# Editing a minibinder against a bacterial DNA repair protein

The surface that the binder covers on this bacterial DNA repair protein is formed mostly by two helices. It has a hydrophobic middle, with charged and polar groups around the rim. The binder, 69 residues long, lays its second and third helices across it.

Target sequence: MQQLSFLPGEMTPGERSLILRALQTLDRHLHEPGVAFTSTRAAREWLILNMAGLEREEFRVLYLNNQNQLIAGETLFTGTINRTEVHPREVIKRALYHNAAAVVLAHNHPSGEVTPSKADRLITERLVQALGLVDIRVPDHLIVGGNQVFSFAEHGLL

Starting binder: SEAEARWRAAEEMFKKVPESYLYTRNLYRAIKLLALRYMGTDDEGLKAFIMELIIALYDEFVKQFRKIQ

Structure prediction before any mutation:
């Protein structure tokens, strides 16, 4: 069977339905209690699927339990990120609400550039410090741009 | 009695993992941890930051505690 290659507007109704069901199954699987975020690959694929097409910056937090399983995800801020707009006390309250043992930070750059800004690095440091004071770990901060993802942890920034 | 009925209802909520009670307990535990870390540091900048967090979490704790009375 050859690799199927078609544009979305040229798909048959049956093919579109199959693709939509597959995407829904993947999305539900990643959002279900018990889905493990034990690897950067699963987190990257989920984030690309959910954030690559966003037209504006969103700052999101993924809440994990003690087994690194995704409990929930939330958008905490929309718009250009700076350290005065993302408040550690609010992130802490949401993490405690979700009973999180750990959080993964994520945001997107609509430009497609994934290099973290100075503001991105400063807010990451501040959130790691604040969450650490209440025994909540931050395993990574992931920046999404197009089909690219930058990992703070992989680059030694966490 | 009505008091007994309310206690049984609360127990049943805890068995079903009631997020409202868990959140209130997590807030209380976090405030205690922050207080210990406040007392355990001489860094004035960190003390100020911890106190800011304590105040914010305490305000939220009071709101949540009133809901479960």
């Amino acid at each position: 069977m050859q690799q199927l290659s078609f544009l979305p507007g040229e798909m048959t109704p049956g093919e579109r339905s199959l693709i939509l069901r597959a995407l829904q199954t993947l999305d539900r699987h990643l959002h279900e209690p018990g889905v493990a975020f034990t690897s950067t690959r699963a987190a990257r694929e989920w984030l690309i699927l959910n954030m690559a097409g966003l037209e504006r910056e969103e700052f999101r937090v993924l809440y994990l339990n003690n087994q690194n399983q995704l409990i929930a995800g939330e958008t905490l801020f929309t718009g250009t990120i700076n350290r005065t707009e993302v408040h550690p006390r609010e992130v802490i309250k949401r993490a405690l609400y979700h009973n999180a043992a750990a959080v993964v930070l994520a945001h997107n750059h609509p430009s497609g550039e994934v290099t973290p800004s100075k503001a991105d690095r400063l807010i990451t440091e501040r959130l790691v410090q604040a969450l650490g004071l209440v025994d909540i770990r931050v395993p990574d901060h992931l920046i999404v741009g197009g089909n690219q993802v930058f990992s703070f942890a992989e680059h030694g920034l966490l | 009695s009505e008091a007994e009925a309310r206690w049984r209802a609360a127990e049943e909520m805890f068995k079903k993992v009631p997020e409202s009670y868990l959140y209130t307990r997590n807030l209380y535990r976090a405030i205690k941890l922050l207080a210990l870390r406040y007392m355990g540091t001489d860094d004035e900048g960190l003390k100020a930051f911890i106190m800011e967090l304590i105040i914010a979490l305490y305000d939220e704790f009071v709101k949540q505690f009133r809901k479960i009375q």

The target's I92, L96, L133 and V134 form the hydrophobic middle, bordered by R89, K93, N99 and D135. All structures and outcomes here come from a computational model and are plausible but untested predictions. Each trial makes one edit to the template, the best design so far, and is compared with it.

## Trial 1: A30L

The binder's A30, in helix 2, rests against the target's L96 and V134. With leucine in its place, the design ranks far lower and is discarded. The model no longer places the binder reliably on the target. Leucine suits the hydrophobic surroundings chemically, so the likely problem is its size.

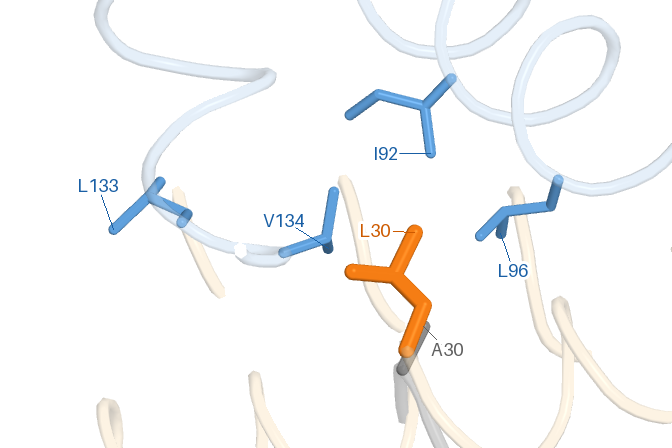
A30L, with the variant overlaid on the earlier pose, showing the old side chain in gray, the new one in orange and target I92, L96, L133 and V134 in blue. These views use one predicted model apiece and draw its polar contacts as dashes; the discussion ignores those that don't recur across predictions.

## Trial 2: F49W

F49, in binder helix 3, lies against the target's P88, Q129, A130 and L133. Tryptophan here leaves computed binding essentially unchanged, and the template stays. W49 reaches the same residues except P88, the binder shifts, and its R37 loses a hydrogen bond to the backbone of target G132. The larger ring seems to fit only with some rearrangement.

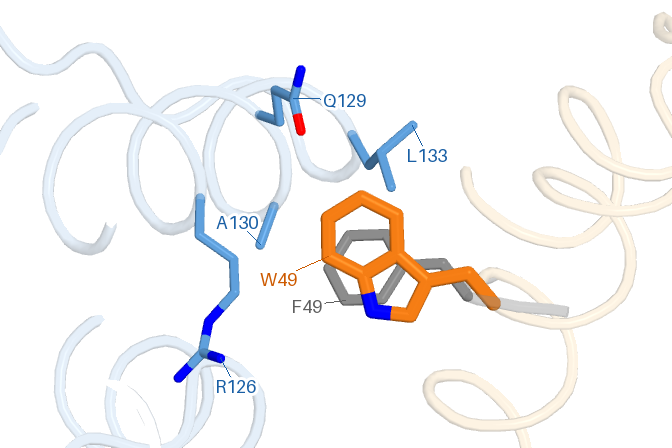
F49W near target R126, Q129, A130 and L133, with the old binder overlaid on the new pose.

## Trial 3: L27K

L27, in binder helix 2, only grazes the target's L96. Changing it to lysine is predicted to impair binding severely, so leucine stays. K27 makes the same marginal contact from a shifted pose, which does not explain the loss. The leucine may support the binder's own helical packing, a role for which a charged side chain is poorly suited.

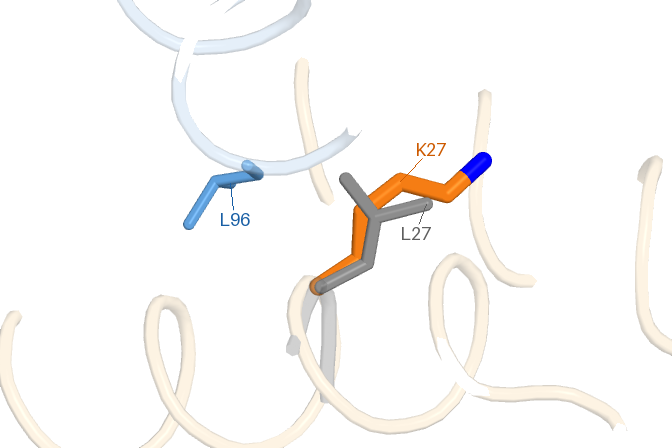
L27K beside target L96.

## Trial 4: K15R

The binder's K15 sits in helix 1 and has no consistent contact with the target. The arginine variant ranks level with the template and is not kept. R15 also stays clear of the target, although the pose moves and binder F49 loses touch with target Q129. Exchanging positive side chains away from the interface probably changes little.

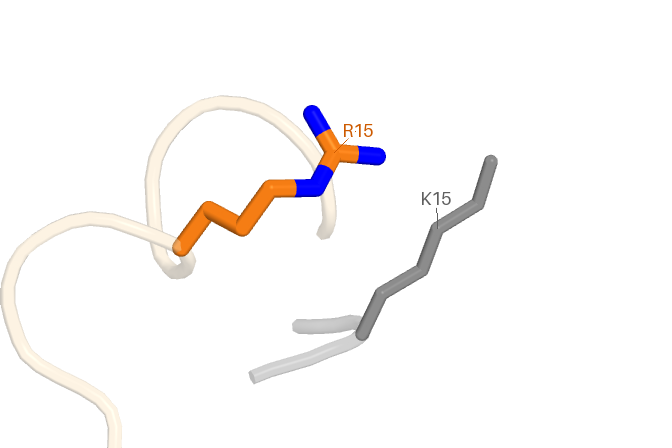
K15R, with the old binder overlaid on the new pose and no target residue near enough to draw.

## Trial 5: L34F

L34, in binder helix 2, covers the target's L133 and V134. Phenylalanine comes out far behind in the prediction and is dropped. F34 touches the same residues, but the binder moves: its L33 leaves target D135, L46 leaves L133, and R37 loses the hydrogen bond to G132. Binder F65 gains a contact with target I19. The rigid ring probably displaces the neighboring side chains from this patch.

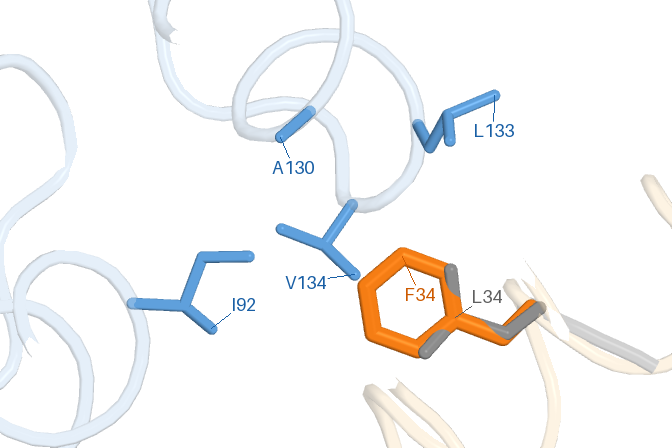
L34F among target I92, A130, L133 and V134, with the old binder overlaid on the new pose.

## Trial 6: A30R

This edit puts arginine in place of the binder alanine that faces target L96 and V134. Computed binding goes down sharply, and A30 is retained. As with leucine, no dependable bound arrangement emerges. That a hydrophobic and a charged replacement both fare so poorly suggests a shortage of room, and burying a charge would add a further cost.

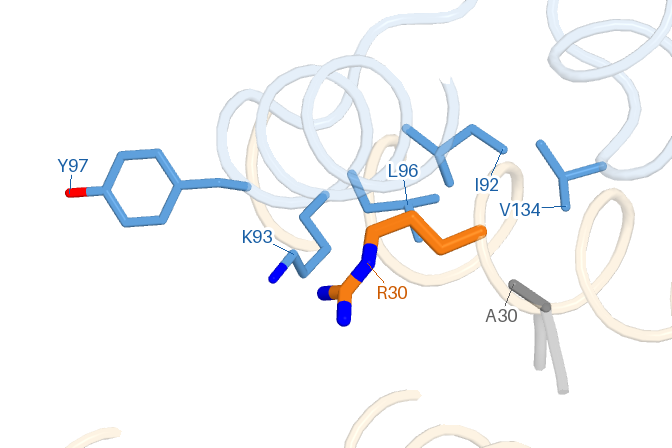
A30R, with the variant overlaid on the earlier pose, near target I92, K93, L96, Y97 and V134.

## Trial 7: E44L

E44, in binder helix 3, makes no lasting contact with the target. Leucine here is predicted to improve binding, and the variant becomes the template. L44 does not engage the target either; the pose shifts and binder L46 loses its contact with target L133. The contacts do not account for the gain. Leucine favors helices and removes a negative charge, so the effect may arise within the binder.

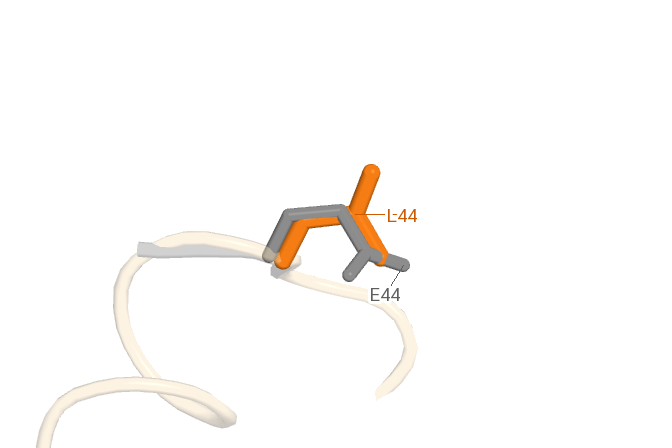
E44L, with no target residue close enough to be shown.

## Trial 8: L34E

On the E44L template, glutamate replaces the binder leucine that lies over target L133 and V134. The variant ranks much lower and is set aside. The model cannot settle on a position for the binder. A carboxylate pressed against these hydrocarbon side chains would give up water without gaining a polar partner, which probably explains the result.

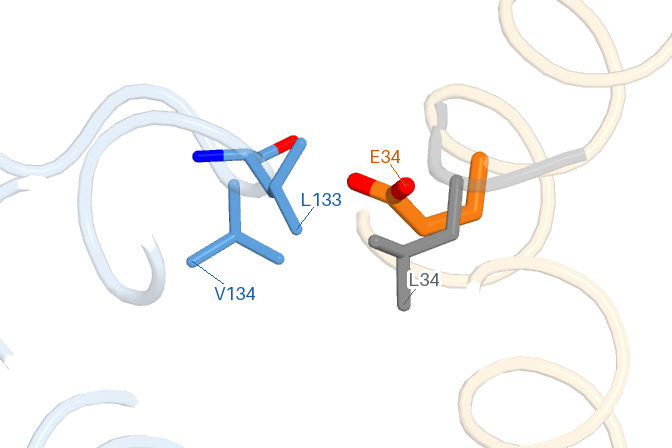
L34E next to target L133 and V134.

## Trial 9: A56P

The binder's A56, within helix 3, touches the target's R89. With proline, computed binding goes down, and the edit is not adopted. P56 still meets R89, but in the shifted pose binder E52 loses the salt bridge it makes to R89 in the template. Binder F49 also leaves target P88, while L53 gains A130. Proline cannot donate a backbone hydrogen bond and probably distorts this contact-bearing helix.

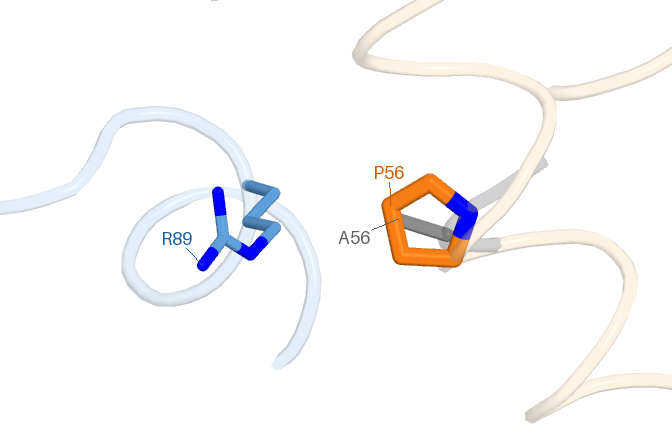
A56P beside target R89.

## Trial 10: L34M

Methionine is tried at binder position 34, where leucine meets target L133 and V134. The two designs come out about even in the prediction, so leucine remains. M34 keeps both contacts. As the pose adjusts, binder L53 picks up target P88 and L57 loses K93. Being nonpolar and flexible, methionine can probably adapt to a space that suits neither an aromatic ring nor a charge.

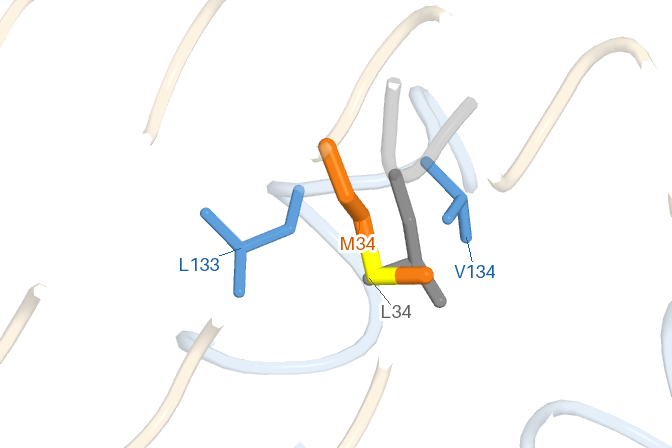
L34M against target L133 and V134, with the old binder overlaid on the new pose.

## Trial 11: F49W

Tryptophan again replaces the binder phenylalanine that contacts target P88, Q129, A130 and L133, now with E44L present. This time the variant ranks lower, and F49 stays. W49 retains all those contacts, but the pose shifts and binder R37 again loses its hydrogen bond to target G132. The contacts do not explain why the two trials differ, though neither suggests that extra bulk helps.

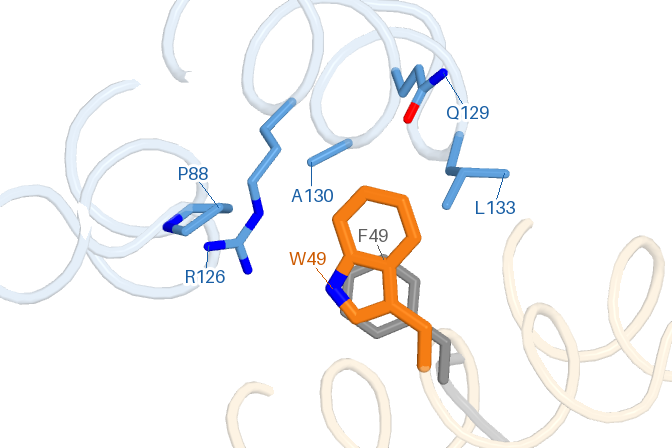
F49W among target P88, R126, Q129, A130 and L133, with the old binder overlaid on the new pose.

## Trial 12: Y21E

The binder's Y21 lies in the loop before helix 2, without a persistent target contact. The glutamate variant comes out ahead in the prediction and becomes the template, carrying both E44L and Y21E. The pose shifts, but E21 forms no regular contact either, so the cause is uncertain. An acidic residue just ahead of a helix can stabilize its start, which is one possible explanation.

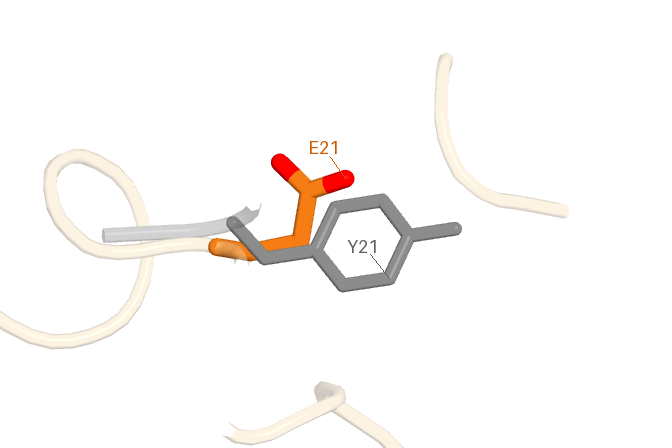
Y21E, with no target residue within drawing range.

## Trial 13: N26F

N26, in binder helix 2, leans on the target's L96 and forms hydrogen bonds to the L96 backbone and to N99. Phenylalanine is predicted to impair binding greatly and is rejected. The variant has no reliably modelled pose. Its ring cannot make those hydrogen bonds, so it probably leaves the target's polar groups covered but unpaired.

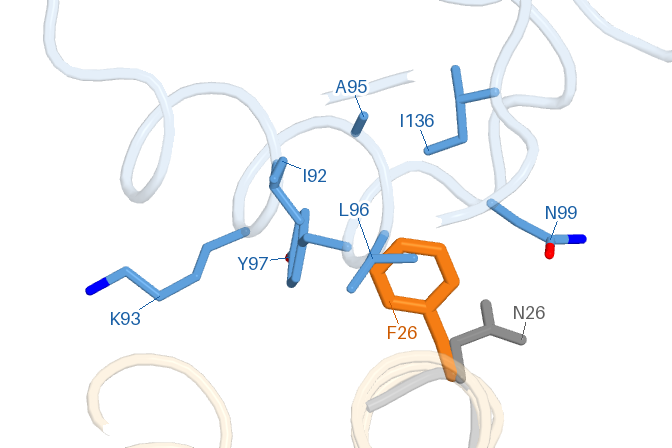
N26F, with the variant overlaid on the earlier pose, near target residues including L96, Y97 and N99.

## Trial 14: Y23F

The binder's Y23, early in helix 2, sits against the target's L96 and Y97. Removing its hydroxyl makes no appreciable difference to computed binding, and the template is unchanged. F23 preserves both contacts, and binder L57 now also reaches target L96. The aromatic ring, rather than the hydroxyl, appears to supply the interaction.

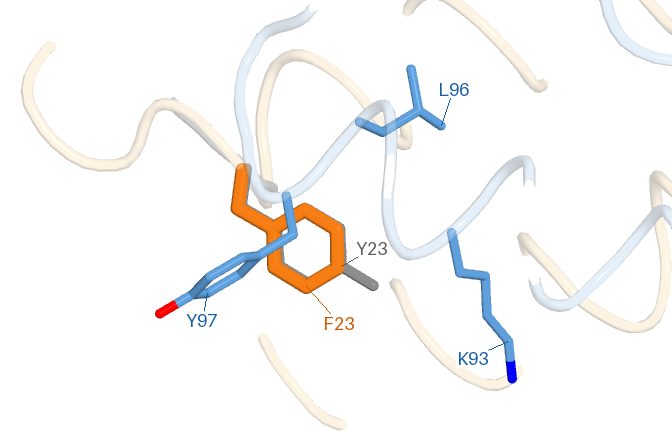
Y23F alongside target K93, L96 and Y97.

## Trial 15: I50V

I50, in binder helix 3, contacts the target's L133. The shorter valine ranks about equally and is not carried forward. V50 still reaches L133, suggesting that either branched hydrophobic side chain is enough here.

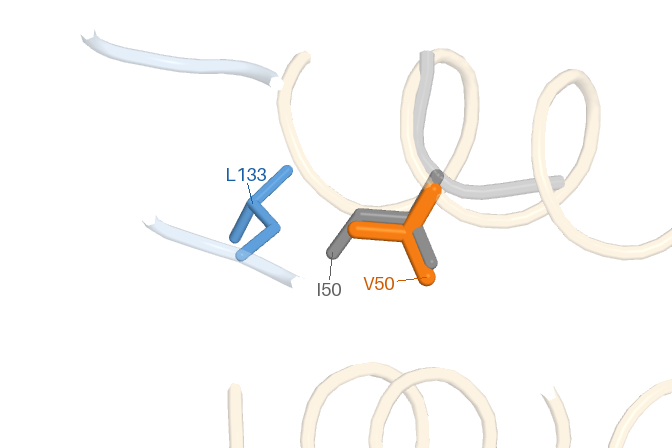
I50V beside target L133.

## Trial 16: L34I

Isoleucine replaces binder L34, which spans target L133 and V134. Computed binding holds roughly steady, and the template keeps leucine. I34 touches L133 but not V134, and binder F49 loses target Q129. Together with the methionine result, this suggests that the site accepts several shapes of nonpolar, nonaromatic side chain close to leucine in size.

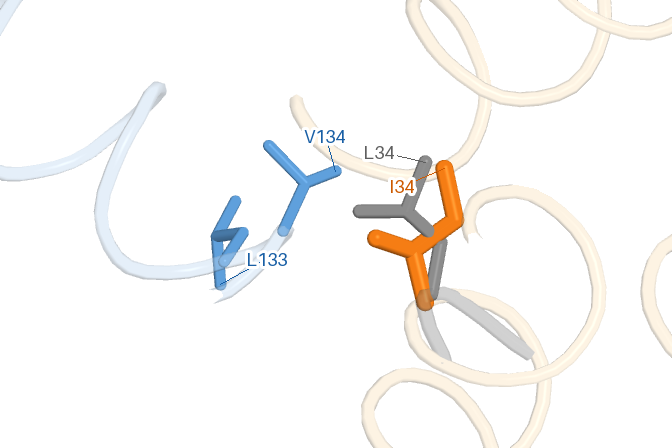
L34I near target L133 and V134.

## Trial 17: K63R

The binder's K63, late in helix 3, has no stable contact with the target. Arginine is predicted to leave binding much as it was and is not retained. R63 comes close to the target's K93, which is also positive. Any repulsion seems minor, perhaps because water screens charges at the rim.

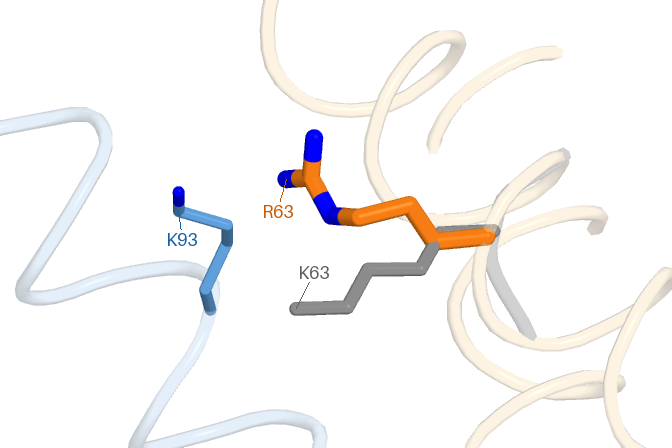
K63R near target K93.

## Trial 18: N26R

Arginine replaces the binder asparagine that rests on target L96 and hydrogen-bonds to its backbone and to N99. The variant comes out neither ahead nor behind in the prediction, so N26 stays. R26 keeps these interactions, adds a hydrogen bond to the backbone of target Y97 and lies against N99, while binder A30 loses target V134. Unlike phenylalanine, arginine is a flexible hydrogen-bond donor, which probably explains why it is tolerated.

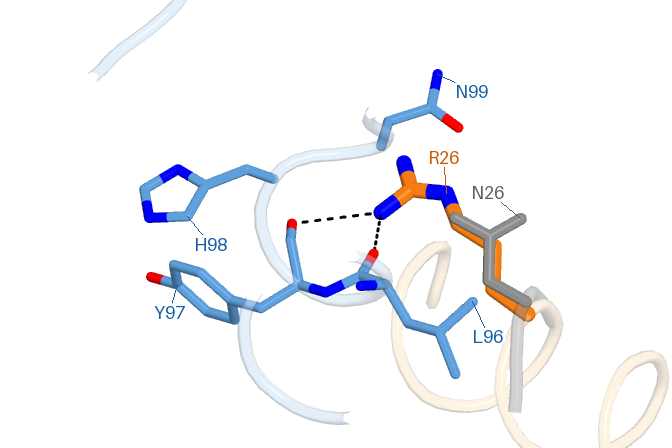
N26R beside target L96, Y97, H98 and N99.

## The resulting design

The best design overall carries Y21E and E44L. It ranks far higher than the starting binder, and its interface is modelled with confidence, although neither edited residue contacts the target consistently.

Final binder: SEAEARWRAAEEMFKKVPESELYTRNLYRAIKLLALRYMGTDDLGLKAFIMELIIALYDEFVKQFRKIQ

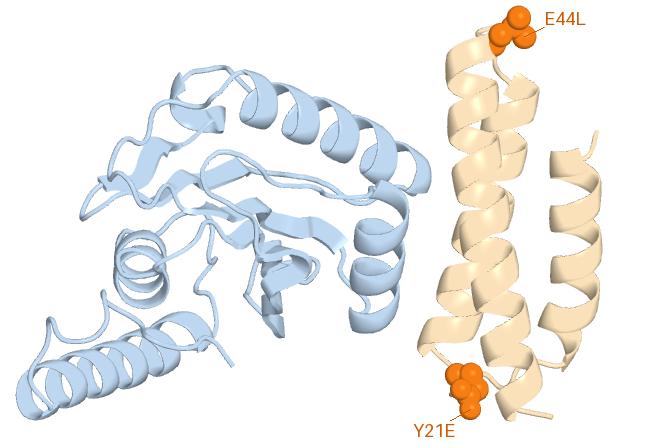
The whole final complex, with the target in pale blue, the binder in pale orange and the side chains that differ from the start as orange spheres.

## What this target wants from a binder

The predictions favor close, nonpolar coverage of the target's L96, L133 and V134. Binder position 30 does best as alanine among the residues tried, and position 34 takes leucine, methionine or isoleucine. Either tyrosine or phenylalanine serves at 23, isoleucine or valine serves at 50, and phenylalanine is the safer choice at 49. Binder L53 and L57 cover target I92, though neither was varied.

At the rim, the predictions favor a hydrogen-bond donor, asparagine or arginine, at binder position 26, facing the target's L96 backbone and N99. The final model also pairs binder R37 with target D135 and binder E52 with target R89, salt bridges that no edit tested directly.

The changes predicted to be worth avoiding are bulk at binder position 30, phenylalanine at 26 or 34, glutamate at 34, lysine at 27 and proline at 56. Both computed gains come from outside the contact surface, which suggests preserving this interface and also exploring the residues around it.